The target is the bifunctional protein PyrR from Pseudomonas savastanoi pv. phaseolicola.

Target sequence: MSLPDPAELIRQMATDLNAHLSKRGISDPRFIGIRTGGVWVAQALLKALNNPAPLGTLDVSFYRDDFSQNGLHPQVRPSDLPFEIEGQHLVLIDDVLMSGRTVRAALNELFDYGRPASVTLVCLLDLDAGELPIRPNVVGATLSLAPDERIKLSGPEPLALELQDLSTAL

Starting minibinder sequence: MKFKFSKYYKNKKSKKYDKKINKKLKKILDDLEEIFNELSDIFKELKDKGLKEGEKYVKGAMYQVVRAMNIVFYIMR

The two are predicted to dock like this:
């Protein structure tokens, strides 16, 4: 299958997000990207929106399975939220929504800081492979992958999608 | 290799709090960084010995230390 162009998807996502927020009367949301790909998507999205708002970041690297792959200290960065969370309307951005476990971890962390008024979930790709009742409010594209396929976002410039075949010979 | 949280907060100062409180918060971040690195050493040893249950739960403890550090960063914003 041919993979969609992230830049084109993000332009459509910016239009859809504006519509979503406008319909709900949200004029001053707080933007938060999930490291690392979600931060890249969020930066491109803010550029497409022509929005100079500060970007918050969340690091959920301990939740990912590649943490122990090399036996090296993980590249953990502190989460950075340069704005109030309590009572705010949040836009949470990830690159690829698969199981929903990463988004759950991000939501758990966000509620440590307060109770937001709302959270709008934005993802570049939805793989519709969720183990949790977590669906995006704004999505670039929905894709179905074979069980031995993975998809990865590379960036930050250019943003590109790469299909990986994880099958092994027996 | 040691995780170095200090490079993210060495010059950070909240204008909401006086110098005494800011100093204490930075000291707490230093202490949490040390605890994280001690857990990381244990994590690596458990991984090298193939002790999967210990590896899993020490990783969980490390995550909770990072969450505590993130909250302290948030206080100092």
């Amino acid at each position: 299958m041919s993979l969609p162009d992230p830049a084109e998807l993000i332009r459509q996502m910016a239009t859809d997000l504006n519509a979503h927020l406008s319909k709900r009367g949200i004029s001053d949301p707080r933007f938060i990207g999930i490291r690392t790909g979600g931060v890249w998507v969020a930066q491109a999205l803010l550029k497409a929106l022509n929005n100079p708002a500060p970007l918050g970041t969340l690091d959920v690297s301990f939740y990912r399975d590649d943490f122990s792959q090399n036996g090296l200290h993980p590249q953990v960065r502190p989460s950075d939220l340069p704005f109030e969370i309590e009572g705010q309307h949040l836009v949470l951005i990830d690159d690829v929504l698969m199981s929903g476990r990463t988004v759950r971890a991000a939501l758990n962390e966000l509620f440590d800081y307060g109770r937001p008024a709302s959270v709008t979930l934005v993802c570049l790709l939805d793989l519709d492979a969720g183990e949790l009742p977590i669906r995006p409010n704004v999505v670039g594209a929905t894709l179905s992958l074979a069980p031995d396929e993975r998809i990865k976002l590379s960036g930050p410039e250019p943003l590109a999608l790469e299909l990986q075949d994880l099958s092994t010979a027996l | 290799m040691k995780f170095k949280f200090s490079k993210y907060y060495k010059n950070k100062k909240s204008k909401k709090y006086d110098k005494k409180i800011n100093k204490k918060l930075k000291k707490i971040l230093d202490d949490l960084e040390e605890i994280f690195n001690e857990l990381s050493d244990i994590f690596k040893e458990l991984k090298d010995k193939g002790l999967k249950e210990g590896e899993k739960y020490v990783k969980g403890a490390m995550y909770q230390v990072v969450r505590a550090m993130n909250i302290v960063f948030y206080i100092m914003r």

Every structure and binding outcome here comes from computation, not measurement.

Binder K59 hydrogen-bonds to the backbone of target F62 and lies against target F62 and F67, while binder Y63 also meets F62. Do K59→R and Y63→K improve recognition of the target?

No, predicted recognition is unaffected, so the starting sequence remains the parent, the best design so far. R59 keeps only target F67, and K63 touches target F62 and Y63. Lysine's long carbon chain may substitute for the ring.

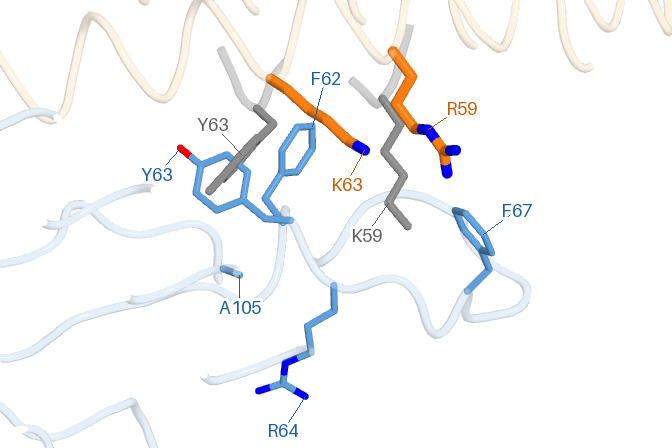
Y63→K and K59→R near target F62, Y63 and F67, with old side chains gray, new ones orange and target residues blue. In every panel, a dashed line is a polar contact in that particular model; some don't hold up in repeat predictions, and the text doesn't count them.

Binder F3 contacts target H73 and V76, K47 grazes target S68 and Q69, and Y74 sits against target L81, I85 and Y113. Do F3→W, K47→N and Y74→Q weaken or strengthen the association?

Neither, as modelled, and the parent stays. W3 keeps V76, N47 reaches target L72, and Q74 keeps Y113 while hydrogen-bonding to the L81 backbone. New polar contacts may offset the lost aromatic packing.

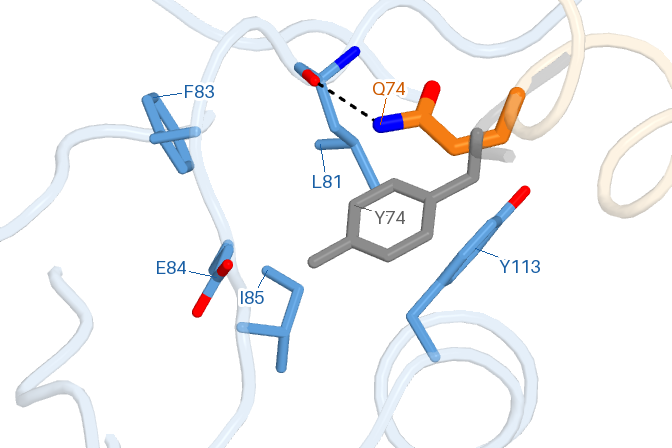
Y74→Q beside target L81, I85 and Y113.

Binder Y8 rests on target R77 and P78, F43 meets target F67, and N70 hydrogen-bonds to target S79 and E109. Do Y8→K, F43→Y and N70→S give the target a stronger partner?

No, an equivalent one is predicted, and the swaps are dropped. K8 forms a salt bridge with target D80, and Y43 adds target L72. S70 retains the S79 backbone bond, suggesting that a small hydroxyl group can do part of the amide's job.

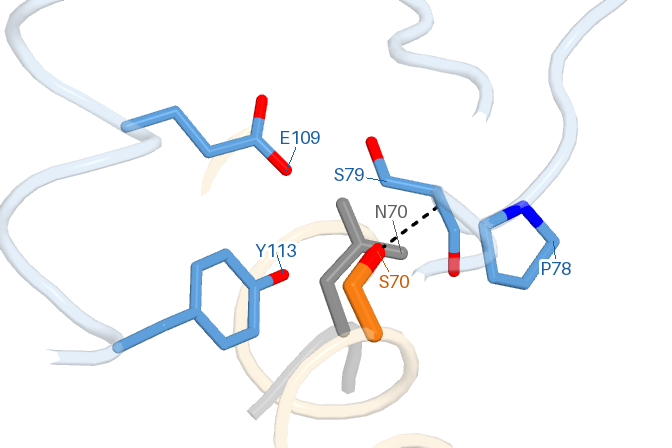
N70→S beside target P78, S79 and E109.

Binder F43 touches target F67, K47 skims target S68 and Q69, and R67 forms a salt bridge with target D112. Would F43→I, K47→T and R67→S improve on the parent?

No, the prediction is a large setback, and the parent stays. This design cannot be placed reliably on the target. Losing the charge pair, the aromatic contact or both could be responsible.

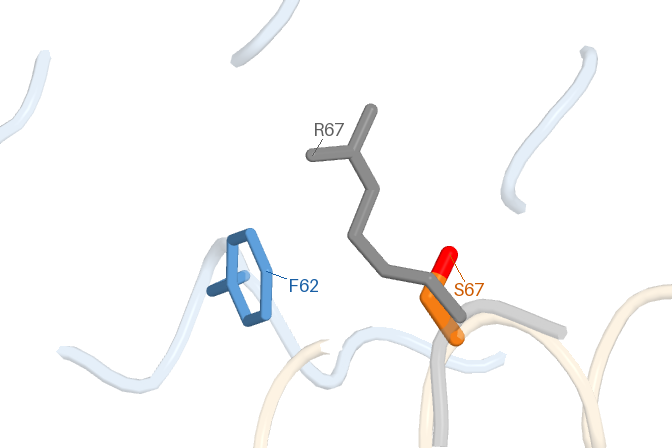
R67→S with target F62, the old binder superimposed on the new pose.

Binder M1, at the start of the chain, only brushes target H73. Might the M1→N design be expected to bind more poorly?

No, predicted binding is similar, and M1 stays. N1 finds no lasting contact, so this side chain probably contributes little.

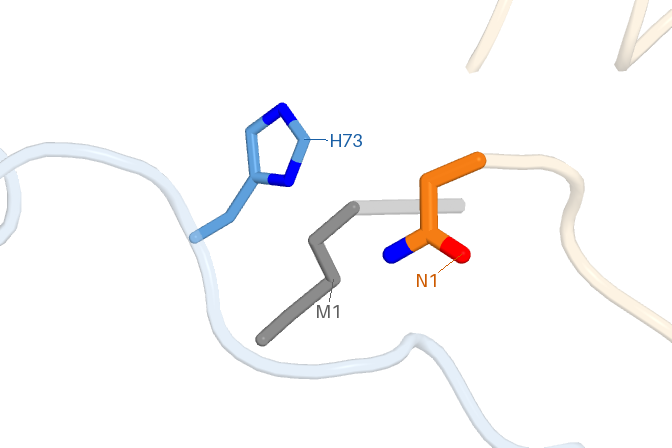
M1→N near target H73.

Binder F5 and F73 both lean on target P78, and binder R77 pairs with target E84. Is binding gained or reduced with F5→M, F73→Y and R77→M?

Predicted binding is reduced, so the parent stands. The pose is too uncertain to assign contacts. Disturbed ring packing around the proline may matter, as may the loss of the charge facing E84.

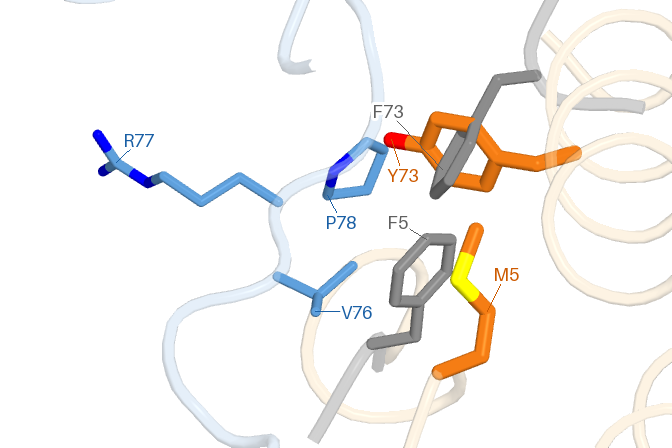
F5→M and F73→Y around target V76, R77 and P78.

Binder F36 touches target F62, N70 bonds to target S79 and E109, and Y74 covers target L81, I85 and Y113. Do F36→S, N70→V and Y74→M confer better recognition?

No, computed recognition worsens, and none is kept. No dependable pose emerges. Removing two rings and a hydrogen-bonding amide plausibly weakens several patches at once, but the effects cannot be separated.

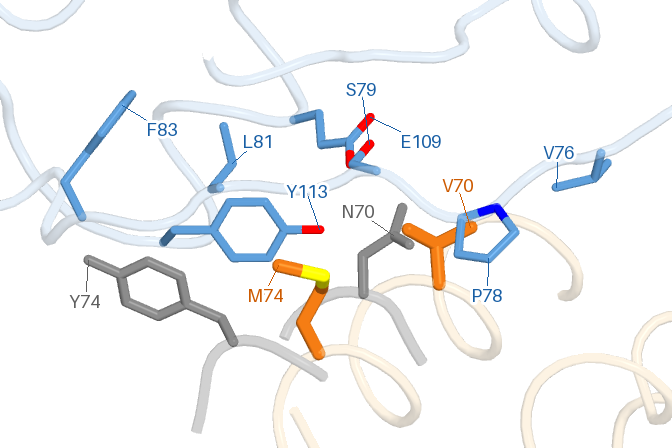
Y74→M and N70→V near target S79, L81, E109 and Y113.

On the binder's third helix, Y63 and V66 contact target F62, while F73 contacts target P78. Do Y63→M, V66→F and F73→Q weaken or strengthen the association?

They are predicted to do neither, leaving the parent in place. M63 touches target F62 and Y63, and F66 spans target F62, V76, R77 and P78, but Q73 only grazes target S79. Packing gained at 66 may balance packing lost at 73.

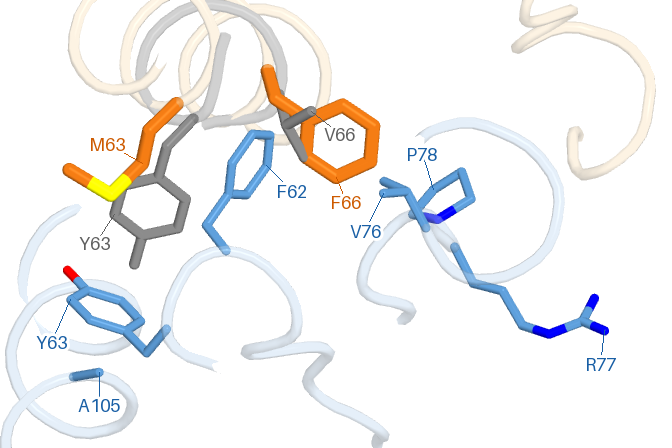
V66→F and Y63→M beside target F62, Y63, V76 and P78.

Binder V66 meets target F62, whereas M69, on the same helix, has no stable target contact. Do V66→L and M69→I make a stronger partner?

Yes, a slightly stronger one is predicted, and it becomes the parent. L66 reaches target V76 as well as F62, while I69 stays off the interface. Leucine's extra length probably suits this hydrophobic patch, though I69 could help indirectly.

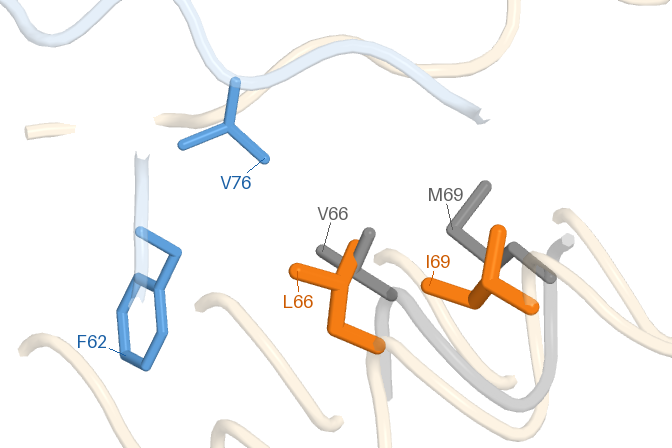
V66→L and M69→I with target F62 and V76.

In this parent, binder K47 pairs with target D66, L66 spans target F62 and V76, and N70 bonds to target S79 and E109. Would K47→E, L66→V and N70→M be an improvement?

No, a slight setback is computed, and the parent stays. E47 touches target S68 without the salt bridge, V66 loses V76, and M70 makes only glancing contacts. Lost charge pairing, reach or hydrogen bonding could each contribute.

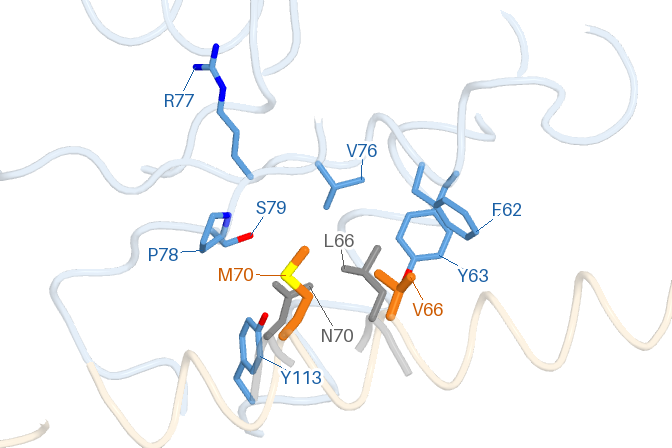
N70→M and L66→V near target F62, V76 and S79.

Binder F3 lies against target F67, P74 and V76, F43 also meets F67, and N70 bonds to target S79 and E109. Might F3→Y, F43→Y and N70→S make binding poorer?

No, better binding is expected, and this design becomes the parent. Y3 hydrogen-bonds to the backbone of target H73, Y43 moves to target L72, and S70 holds S79. The last two swaps gave no gain earlier alongside Y8→K, which hints at a role for Y3's bond, although that parent was different.

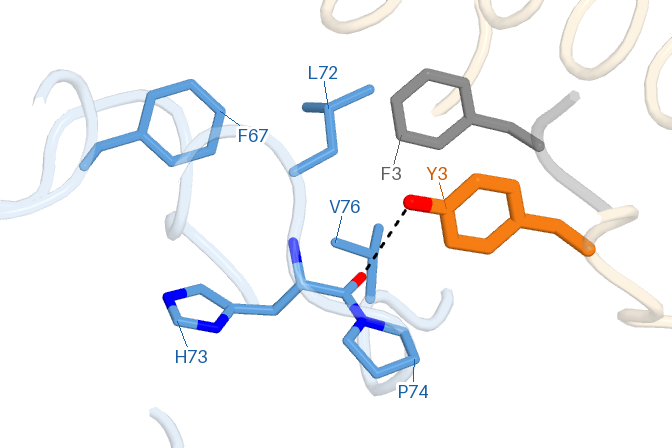
F3→Y beside target H73, P74 and V76.

Binder Y8 rests on target R77 and P78, while binder Y17 and L46 lack lasting target contacts. Is binding gained or reduced with Y8→K, Y17→L and L46→F?

Neither; predicted binding is unchanged, as is the parent. K8 again pairs with target D80, and L17 and F46 remain off the interface. The salt bridge may be a fair trade for ring packing.

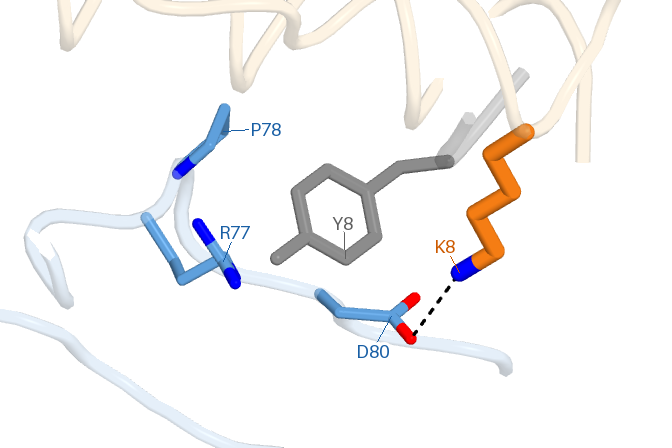
Y8→K near target R77, P78 and D80.

Binder M62 contacts target F62 and L72. Does M62→N improve recognition?

No, modelled recognition is about the same, and M62 stays. N62 keeps F62 but loses L72, so a hydrophobic side chain seems optional here.

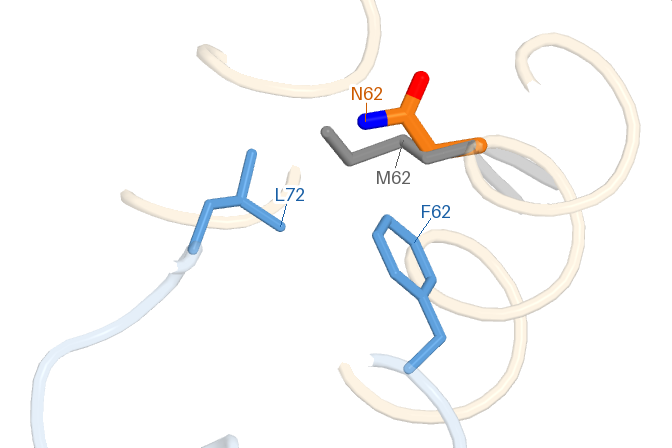
M62→N beside target F62 and L72.

Binder S40 grazes target L72, S70 bonds to the backbone of target S79, and F73 just reaches S79. Do S40→A, S70→N and F73→M weaken or strengthen the association?

They weaken the predicted association and are discarded. A40 still grazes L72, N70 adds target P78 and a bond to target E109, and M73 meets P78. Some packing disappears elsewhere, including binder L66 against target V76, but the contacts do not clearly explain the decline.

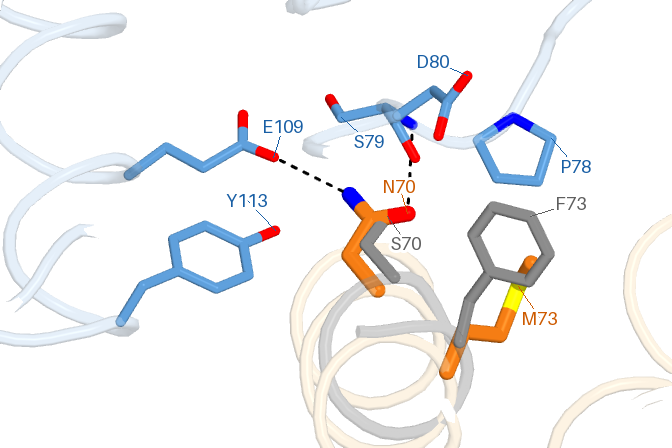
S70→N and F73→M near target P78, S79 and E109.

Binder Y3 and S70 bond to the backbones of target H73 and S79, respectively, and binder A61 has no steady contact. Do Y3→F, A61→L and S70→K give the target a stronger partner?

Yes, a stronger one is predicted, and it becomes the parent. In a shifted pose, K70 forms a salt bridge with target E109 and bonds to the backbone of target D59. F3 touches target F67 and P74, while L61 stays off the interface. Lysine's reach and charge plausibly suit this acidic spot, though its effect is not isolated.

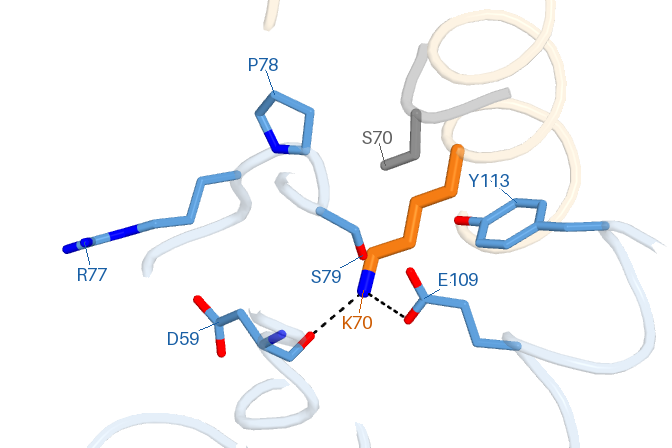
S70→K among target D59, S79 and E109.

Binder Y8 lies along target V76, R77 and P78, K70 links target D59 and E109, and I71 meets target D112 and Y113. Would Y8→P, K70→S and I71→L improve on the parent?

No, the prediction is probably a setback, and the parent stays. The pose shifts, with P8 touching target D80, S70 returning to target S79, and L71 keeping only Y113. The lost salt bridge may matter, and proline could also unsettle the binder's first helix.

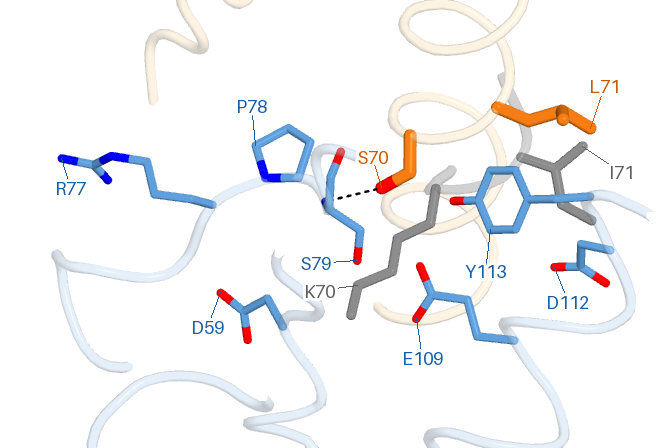
K70→S and I71→L near target D59, S79, E109, D112 and Y113.

Binder K47 forms a salt bridge with target D66 and touches target S68. Might the K47→Y design be expected to bind more poorly?

No, slightly better binding is predicted, and the swap is kept. Y47 only skims target S68 and Q69, so its own contacts do not explain the gain. The benefit may be indirect, as binder K16 now pairs with target E84 and binder K59 meets target F62.

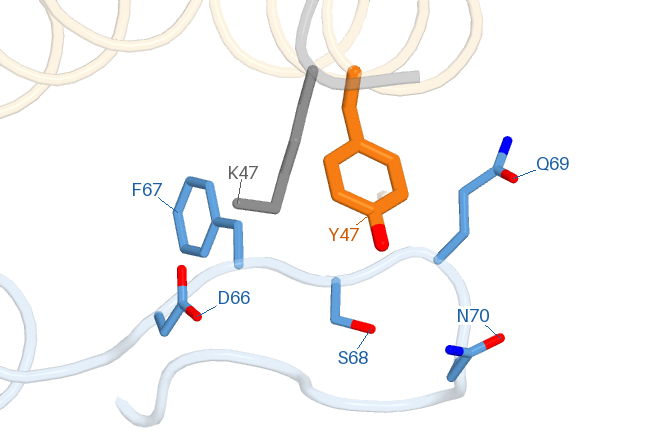
K47→Y near target D66, S68 and Q69.

This design is the best overall, carrying F43→Y, K47→Y, A61→L, V66→L, M69→I and N70→K. It is predicted to bind far better than the start, with moderate confidence in the modelled interface.

Final sequence: MKFKFSKYYKNKKSKKYDKKINKKLKKILDDLEEIFNELSDIYKELYDKGLKEGEKYVKGLMYQVLRAIKIVFYIMR

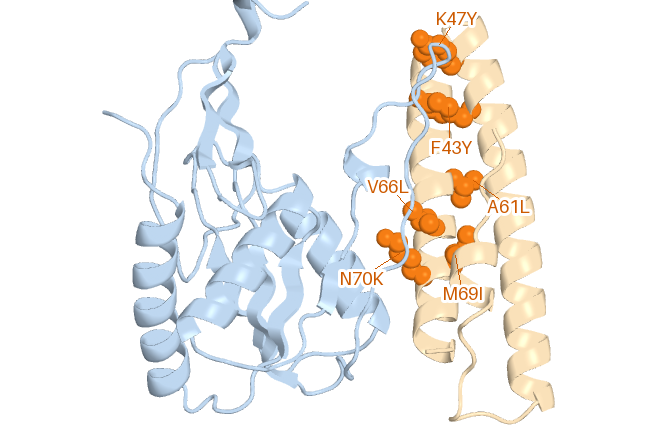
The final complex, with the target pale blue, the binder pale orange and side chains that differ from the start as orange spheres.

The predictions favor a binder whose third helix combines hydrophobic packing with positive charge. Binder F36, K59, M62, Y63 and L66 surround target F62, with leucine also reaching target V76, while positions 62 and 63 tolerate other side chains. Aromatic binder residues 3, 5, 8 and 73 cover the target loop from P74 to P78. Binder Y43 meets target F67, and binder Y74 covers target L81, I85 and Y113, although a design with glutamine at 74 holds level.

The target's acidic residues appear to want basic partners: binder K70 for E109, binder R67 for D112, and binder K16 and R77 for E84. At binder position 70, serine and lysine each appear in improved designs, whereas valine and methionine appear only in poorer ones. The predictions also disfavor designs that remove binder R67 or R77 together with an aromatic contact. These warnings come from combined swaps, so they apply most firmly to the combinations.